User: An exposed phenylalanine sits amid the strands of this site, on a T4 RNA ligase 1-like N-terminal domain-containing protein from Candidatus Woesearchaeota. How does my 75-residue minibinder meet it?

Target: MKEPAEINSELIKEELFKDWKKLHPNSFLSHFFAVLPSIDFMSLSEDNWELGFFDPESKKITVFNRSNKNWVIKPADDVFKKETDSLEELKLQEIKLKTEEAFARFQEESKNAFPKEVCGQGFLILQKWNGSTVWNFTFITRTLKFANLKINANDGSLFEQNLIDLVDKKTGV

Starting binder: QKALSSEEAIEFLARFARRLKALKARLEESGEEGPSEEDRREILSAVAAFIDFVRRNPHIFAAISLAELYEELRR

Structure prediction before any mutation:
Amino acid sequence: MKEPAEINSELIKEELFKDWKKLHPNSFLSHFFAVLPSIDFMSLSEDNWELGFFDPESKKITVFNRSNKNWVIKPADDVFKKETDSLEELKLQEIKLKTEEAFARFQEESKNAFPKEVCGQGFLILQKWNGSTVWNFTFITRTLKFANLKINANDGSLFEQNLIDLVDKKTGV
Amino acid sequence: QKALSSEEAIEFLARFARRLKALKARLEESGEEGPSEEDRREILSAVAAFIDFVRRNPHIFAAISLAELYEELRR
């Protein structure tokens, strides 16, 4: 499986990206995104990755993904939390933990953090978060909670864990 | 396949939270019998809708955690 750095290298060589970049010269890679059918690494396809680029001038994110081996651009859209927060550039050199290793760390840590929960579908965001680069996993559990684990992409340590119930006033804040 | 605005995303999440609340109440009423087939179908439908929402709006989830998003919904 191609790793994020290889996928990014393929995208930035594409004419559609180069044309877009000319109009957005200050934009930068903010994240990778993938929908996860299960906690199994083998369920992830290289074509599931989406790359987000944040433009600090417009405060919008443009998303690129592959469809049938072609790159496609999604319309730019607003960043949800607009206060003084801005997305940080994802620096590919900080990603030392490979994708399969990140899944293995999630599976190990989830047994400790959520021993009675069964994870179904979810999503993964590879991003800069509070100064660290993280593999940010979120799965929906059989009990309709969100199991969230952020794994440090540099050393595989547990950065953050949450079990979130969207309808309970006492979420794992 | 148009991405939602931030306001449309907040509306979706508010409706989704209400949908989950209703589902959880029905699941609690079921007790040892477990969810009905209709309830199971509704759960799968709600999960699929949420995943589709996330797929169309990954930029929201890159910028804010689920915990923070939930706090915004309660404001």

Expert: That residue, the target's Phe146, lies against binder Phe16, Phe50 and Leu66. All structures and binding changes here are computed, not measured. Each mutant is compared with the parent, the best design so far.

User: What about glutamine in place of the binder's Lys24 and phenylalanine in place of Leu27?

Expert: Computed binding goes down. Lys24 forms a salt bridge with target Asp165 and a hydrogen bond to the target's Leu144 backbone. Neutral glutamine keeps neither, which may explain the loss, and Phe27 finds no lasting partner.

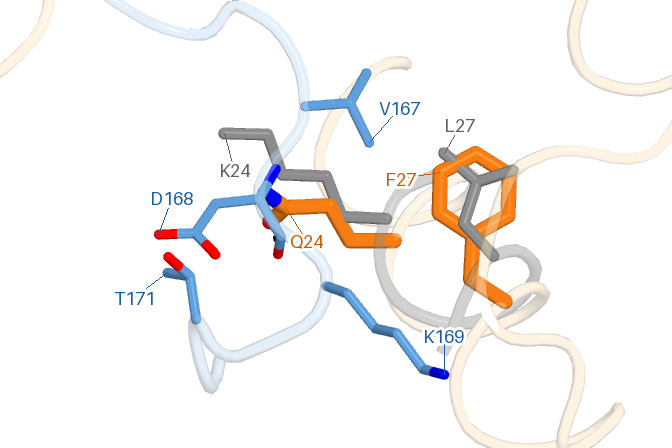
Glutamine in place of Lys24 and phenylalanine in place of Leu27 near target Val167 and Asp168, with old side chains gray, new ones orange and target residues blue. Dashes in these pictures mark polar contacts in a single prediction; the description keeps to bonds found in a majority of the models.

User: Leucine in place of Phe50 and tryptophan in place of Glu71?

Expert: The modelled interface deteriorates. The smaller leucine keeps target Phe146 but loses Ile140, and the binder shifts. Position 71 stays out of contact.

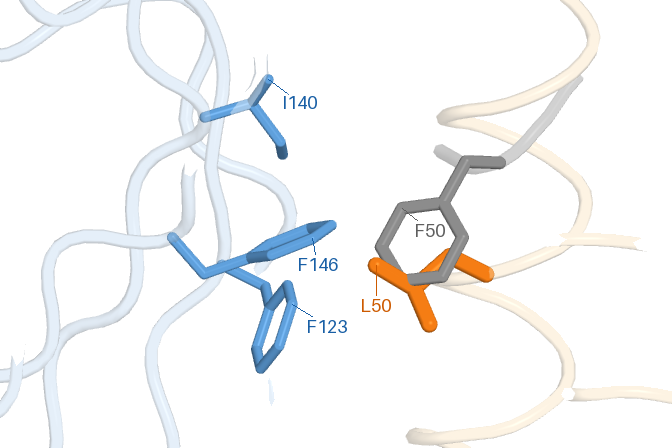
Leucine in place of Phe50, near target Ile140 and Phe146.

User: Phenylalanine in place of Arg55 and glutamine in place of Leu66?

Expert: This mutant is a far poorer predicted binder. In the parent, Arg55 meets target Val35 and Lys74, while Leu66 covers target Phe146. The mutant cannot be placed reliably, so its contacts offer no explanation.

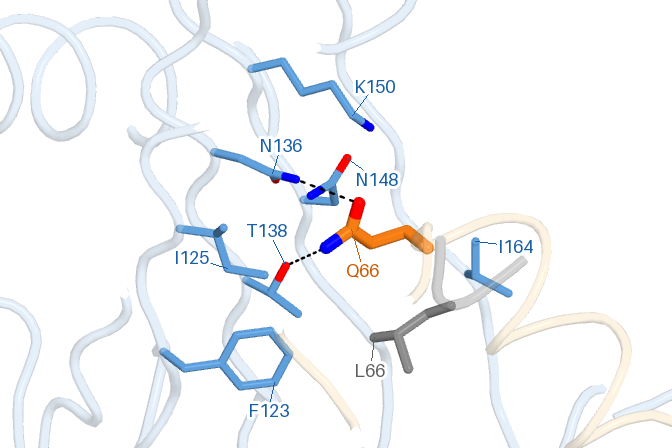
Glutamine in place of Leu66, near target Thr138 and Ile164.

User: Leucine in place of Ala3, asparagine in place of Ser5, threonine in place of Pro58 and glutamine in place of Ala62?

Expert: The modelled interface improves, and this becomes the parent. Thr58 and Gln62 both gain hydrogen bonds to target His31, and Gln62 also reaches target Leu87. Polar groups plausibly suit that histidine, though no replacement is isolated. Leu3 and Asn5 make little contact.

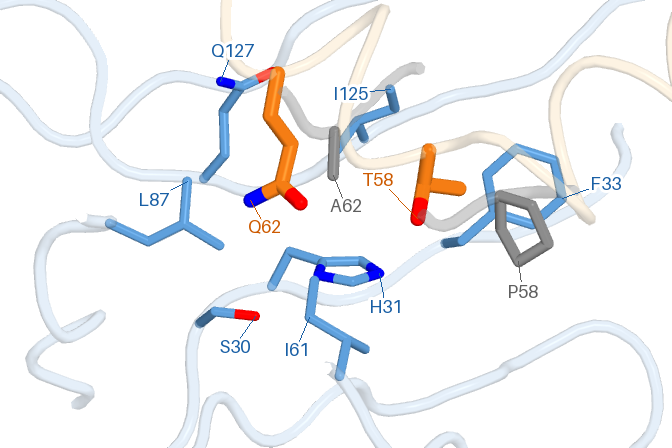
Glutamine in place of Ala62 and threonine in place of Pro58, near target His31, Phe33 and Gln127.

User: Tyrosine in place of both Phe50 and Glu68?

Expert: Computed binding drops sharply. Tyr50 keeps target Phe146 and adds Phe123, while Tyr68 has no partner, so the contacts hardly explain it. Burying a hydroxyl among hydrophobic groups may be costly.

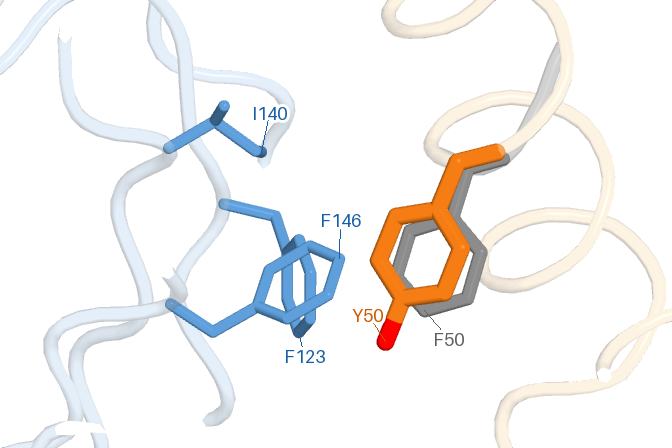
Tyrosine in place of Phe50, near target Phe123 and Phe146.

User: Methionine in place of Lys21, isoleucine in place of both Thr58 and Leu73, and arginine in place of Leu66?

Expert: These are expected to reduce affinity greatly. Ile58 loses the hydrogen bond to target His31. Arg66 gains one to target Thr138 but leaves Phe146, and its charge probably suits that hydrophobic patch poorly.

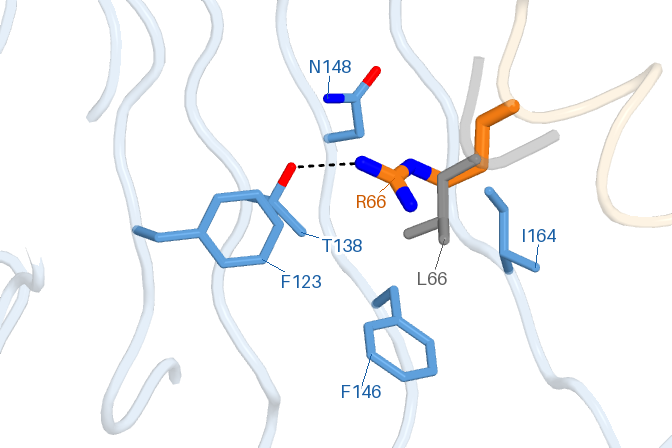
Arginine in place of Leu66, near target Thr138 and Phe146.

User: Histidine in place of Lys24 and phenylalanine in place of Ile64?

Expert: The pair is computed to be unfavorable. Like glutamine earlier, histidine loses target Asp165 and Leu144, suggesting that lysine's reach and charge matter. Position 64 only grazes the target either way.

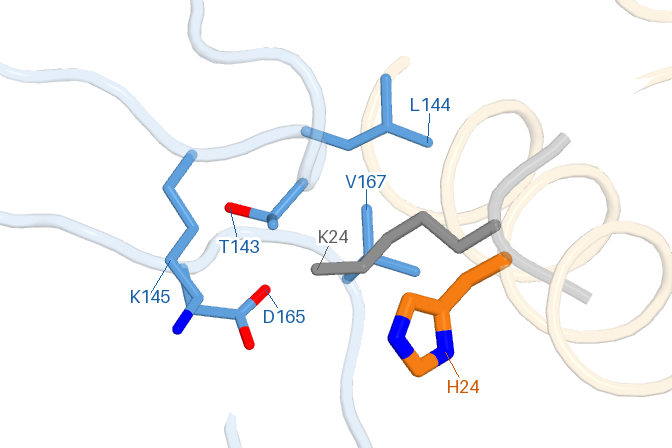
Histidine in place of Lys24, near target Leu144 and Asp165.

User: Lysine in place of both Ser6 and Ala67?

Expert: Computed binding goes up greatly, making this the parent. Position 6, previously free, hydrogen-bonds through its backbone to target Glu83, and Lys67 rests on target Asn162. Binder Leu20 also gains target Phe146 and Leu166, so part of the benefit may be indirect.

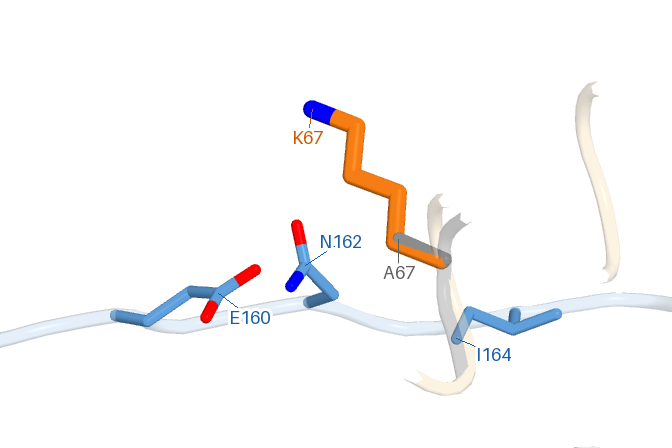
Lysine in place of Ala67, near target Glu160 and Asn162.

User: Glutamate in place of Phe61, glycine in place of Ala63, glutamine in place of Glu68 and phenylalanine in place of Arg74?

Expert: The modelled interface deteriorates badly. Glu61 gains hydrogen bonds but brings a charge against target Ile125. Gly63 loses target Glu83 and may loosen its helix, while Phe74 gives up a salt bridge to target Asp168. Their effects cannot be separated.

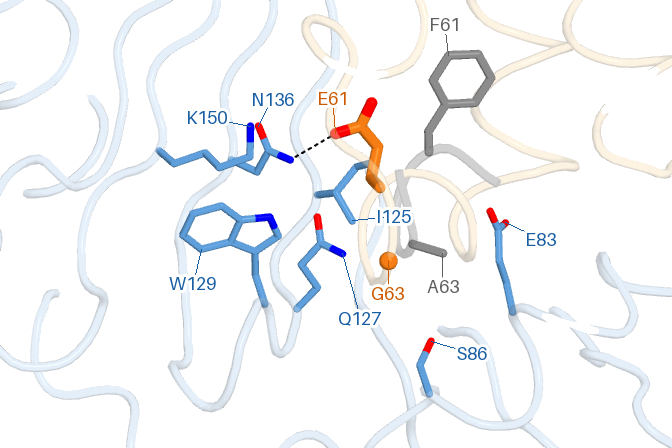
Glutamate in place of Phe61 and glycine in place of Ala63, near target Glu83, Ile125 and Asn136.

User: Isoleucine in place of Leu27 and glutamine in place of Arg74?

Expert: Predicted binding is essentially unchanged, and the parent stays. Ile27 still touches target Leu144. The salt bridge to target Asp168 disappears, so it seems dispensable.

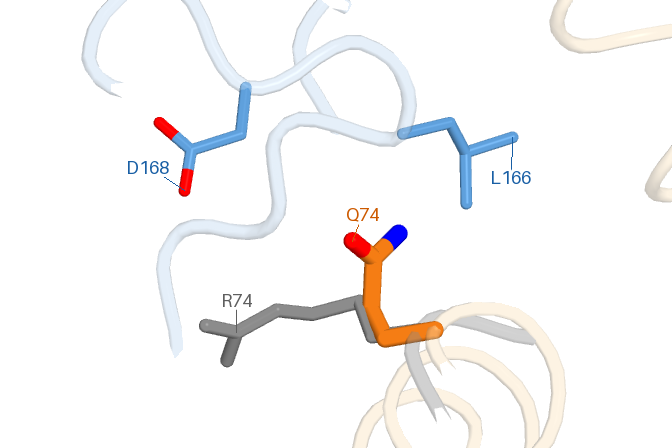
Glutamine in place of Arg74, near target Leu166 and Asp168.

User: Glutamate in place of Ala17 and glutamine in place of Arg55?

Expert: This is computed to be strongly unfavorable. The parent's Arg55 forms a salt bridge with target Glu50, where glutamine offers a hydrogen bond without charge. Position 17, now charged, moves from target Leu166 to Val167 as the binder shifts. Either could contribute.

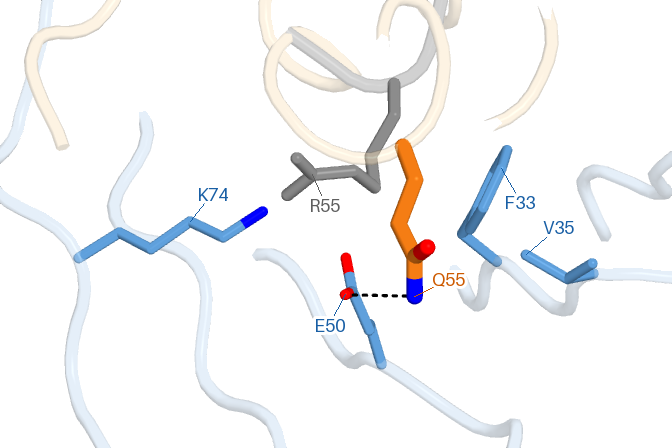
Glutamine in place of Arg55, near target Phe33 and Glu50.

User: Methionine in place of Leu20 and valine in place of Lys67?

Expert: The mutant is a poorer predicted binder. Leu20 spans target Leu144, Phe146 and Leu166, but methionine keeps only Leu144. Val67 retains target Asn162 and adds Ile164, apparently without compensating.

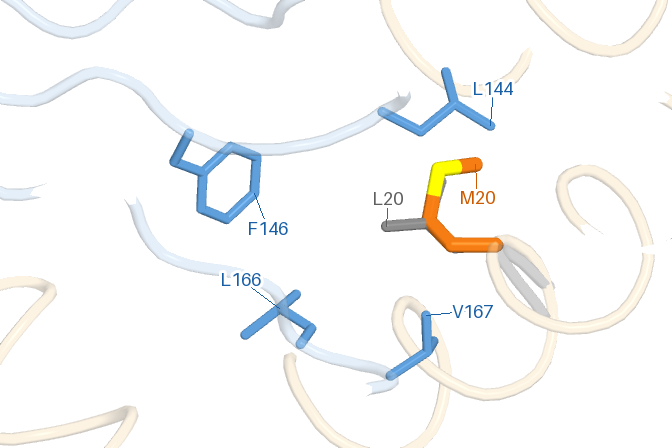
Methionine in place of Leu20, near target Leu144, Phe146 and Leu166.

User: Glycine in place of Gln1, methionine in place of Asn5, alanine in place of Ile51 and histidine in place of Arg74?

Expert: Computed binding falls. Ile51 covers target Val35, Gln121, Gly122, Phe123 and Ile140, a surface alanine seems too small to fill. The binder shifts, and Met5 picks up target Phe80.

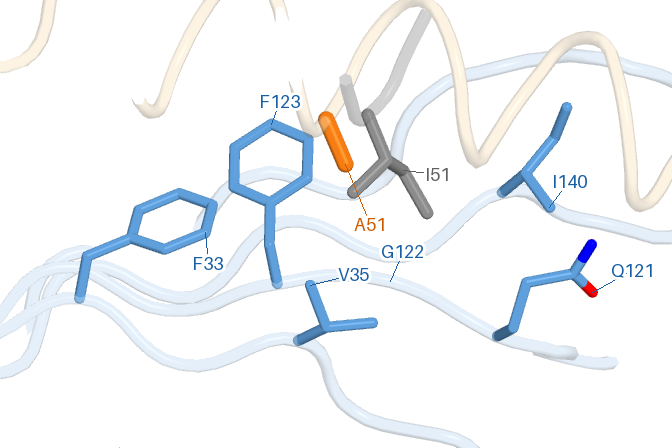
Alanine in place of Ile51, near target Val35, Phe123 and Ile140.

User: Isoleucine in place of Leu20 and methionine in place of Arg55?

Expert: A large loss of affinity is expected. The differently branched Ile20 trades target Phe146 and Leu166 for Val167. Met55 still lies on target Phe33 but has no charge to pair with Glu50.

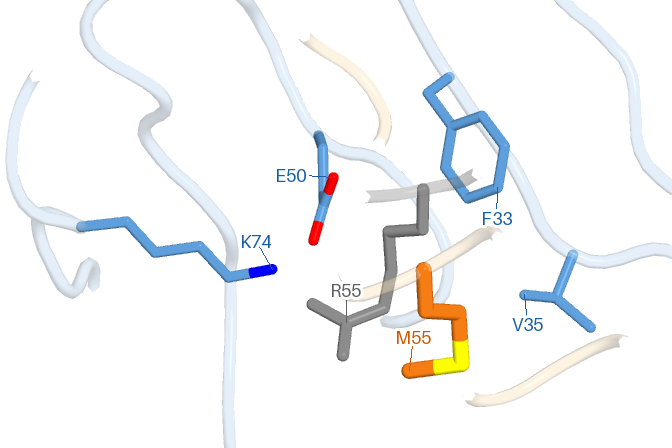
Methionine in place of Arg55, near target Phe33 and Glu50.

User: Lysine in place of Glu7, leucine in place of both Ala17 and Ile51, and glycine in place of Ala63?

Expert: The modelled interface deteriorates severely. Leu51 loses target Phe123 and Ile140, hinting that shape matters as well as size. However, Gly63 also loses target Glu83, and the whole binder moves.

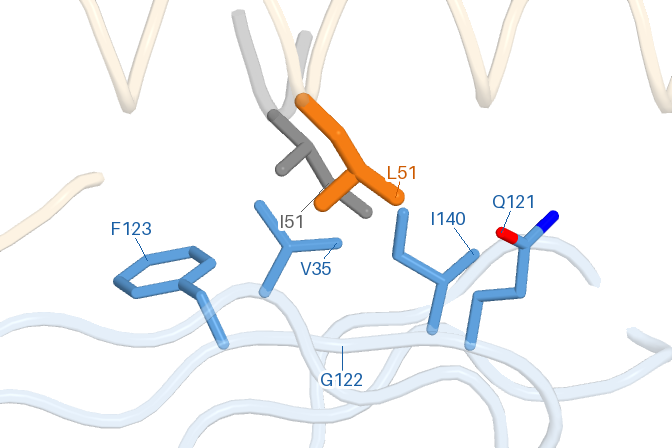
Leucine in place of Ile51, near target Val35, Phe123 and Ile140.

User: Arginine in place of Lys21 and glutamate in place of Arg55?

Expert: Computed binding goes down steeply. Position 21 keeps target Val167, whereas Glu55 puts a negative charge beside target Glu50, probably turning attraction into repulsion.

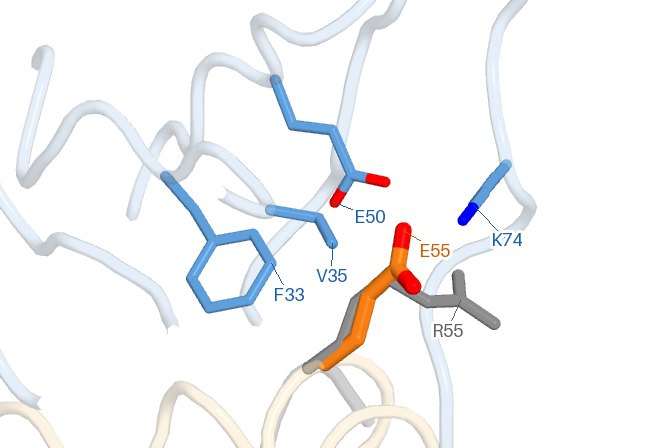
Glutamate in place of Arg55, near target Glu50 and Lys74.

User: Valine in place of Ile51, leucine in place of Val54, asparagine in place of Ile64 and glycine in place of Arg74?

Expert: This is a much poorer predicted binder. The shorter Val51 retains only target Val35. Leu54 adds target Phe33 and Ile125, apparently too little to compensate, while Asn64 and Gly74 make almost no contact.

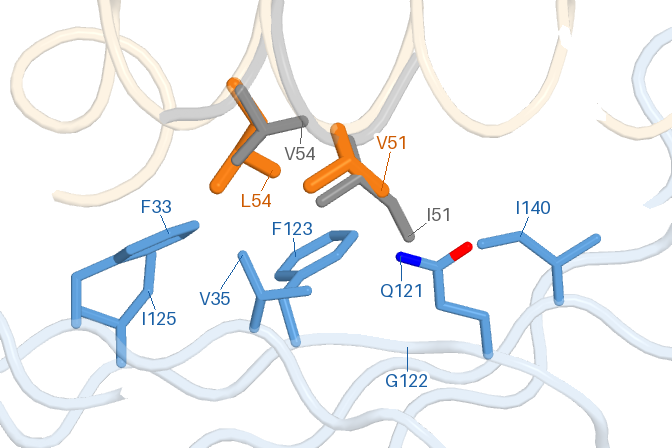
Valine in place of Ile51 and leucine in place of Val54, near target Phe33, Val35 and Phe123.

User: Alanine in place of Leu20, tyrosine in place of Phe50, glutamine in place of Arg55 and histidine in place of Leu73?

Expert: The combination is computed to be highly unfavorable. Ala20 no longer reaches target Phe146 or Leu166, and Gln55 lacks the salt bridge to target Glu50. Tyr50 keeps its aromatic partners but adds a hydroxyl. All three may contribute.

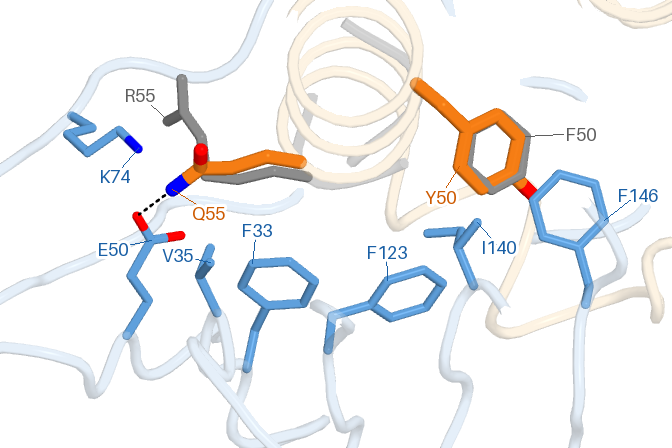
Glutamine in place of Arg55 and tyrosine in place of Phe50, near target Glu50, Phe123 and Phe146.

User: Which design comes out best?

Expert: The one carrying Leu3, Asn5, Lys6, Thr58, Gln62 and Lys67 is a far better predicted binder than the start, with a confidently modelled interface.

Its sequence: QKLLNKEEAIEFLARFARRLKALKARLEESGEEGPSEEDRREILSAVAAFIDFVRRNTHIFQAISLKELYEELRR

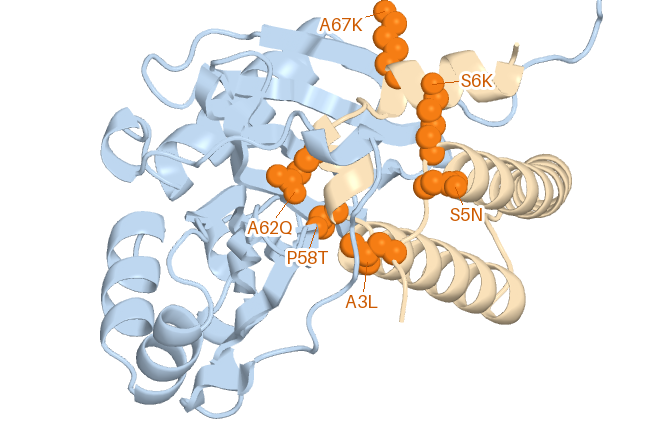
The final complex, with the target pale blue, the binder pale orange and side chains that differ from the start as orange spheres.

User: What does this target want from a binder?

Expert: The predictions favor closely fitted hydrophobic side chains: Leu20 on target Leu144, Phe146 and Leu166; Phe50 and Leu66 on target Phe146; and Ile51 across target Val35, Phe123 and Ile140. Around these, they favor long, positive Lys24 and Arg55 facing target Asp165 and Glu50, and hydrogen bonds from Thr58 and Gln62 to target His31. Lys6 and Lys67 are favored as a pair, while Arg74 appears optional.

Because replacements come in groups, individual roles are inferences. The predictions argue against shrinking or reshaping binder positions 20 and 51, adding polarity at 50 or 66, and removing the positive charge at 24 or 55.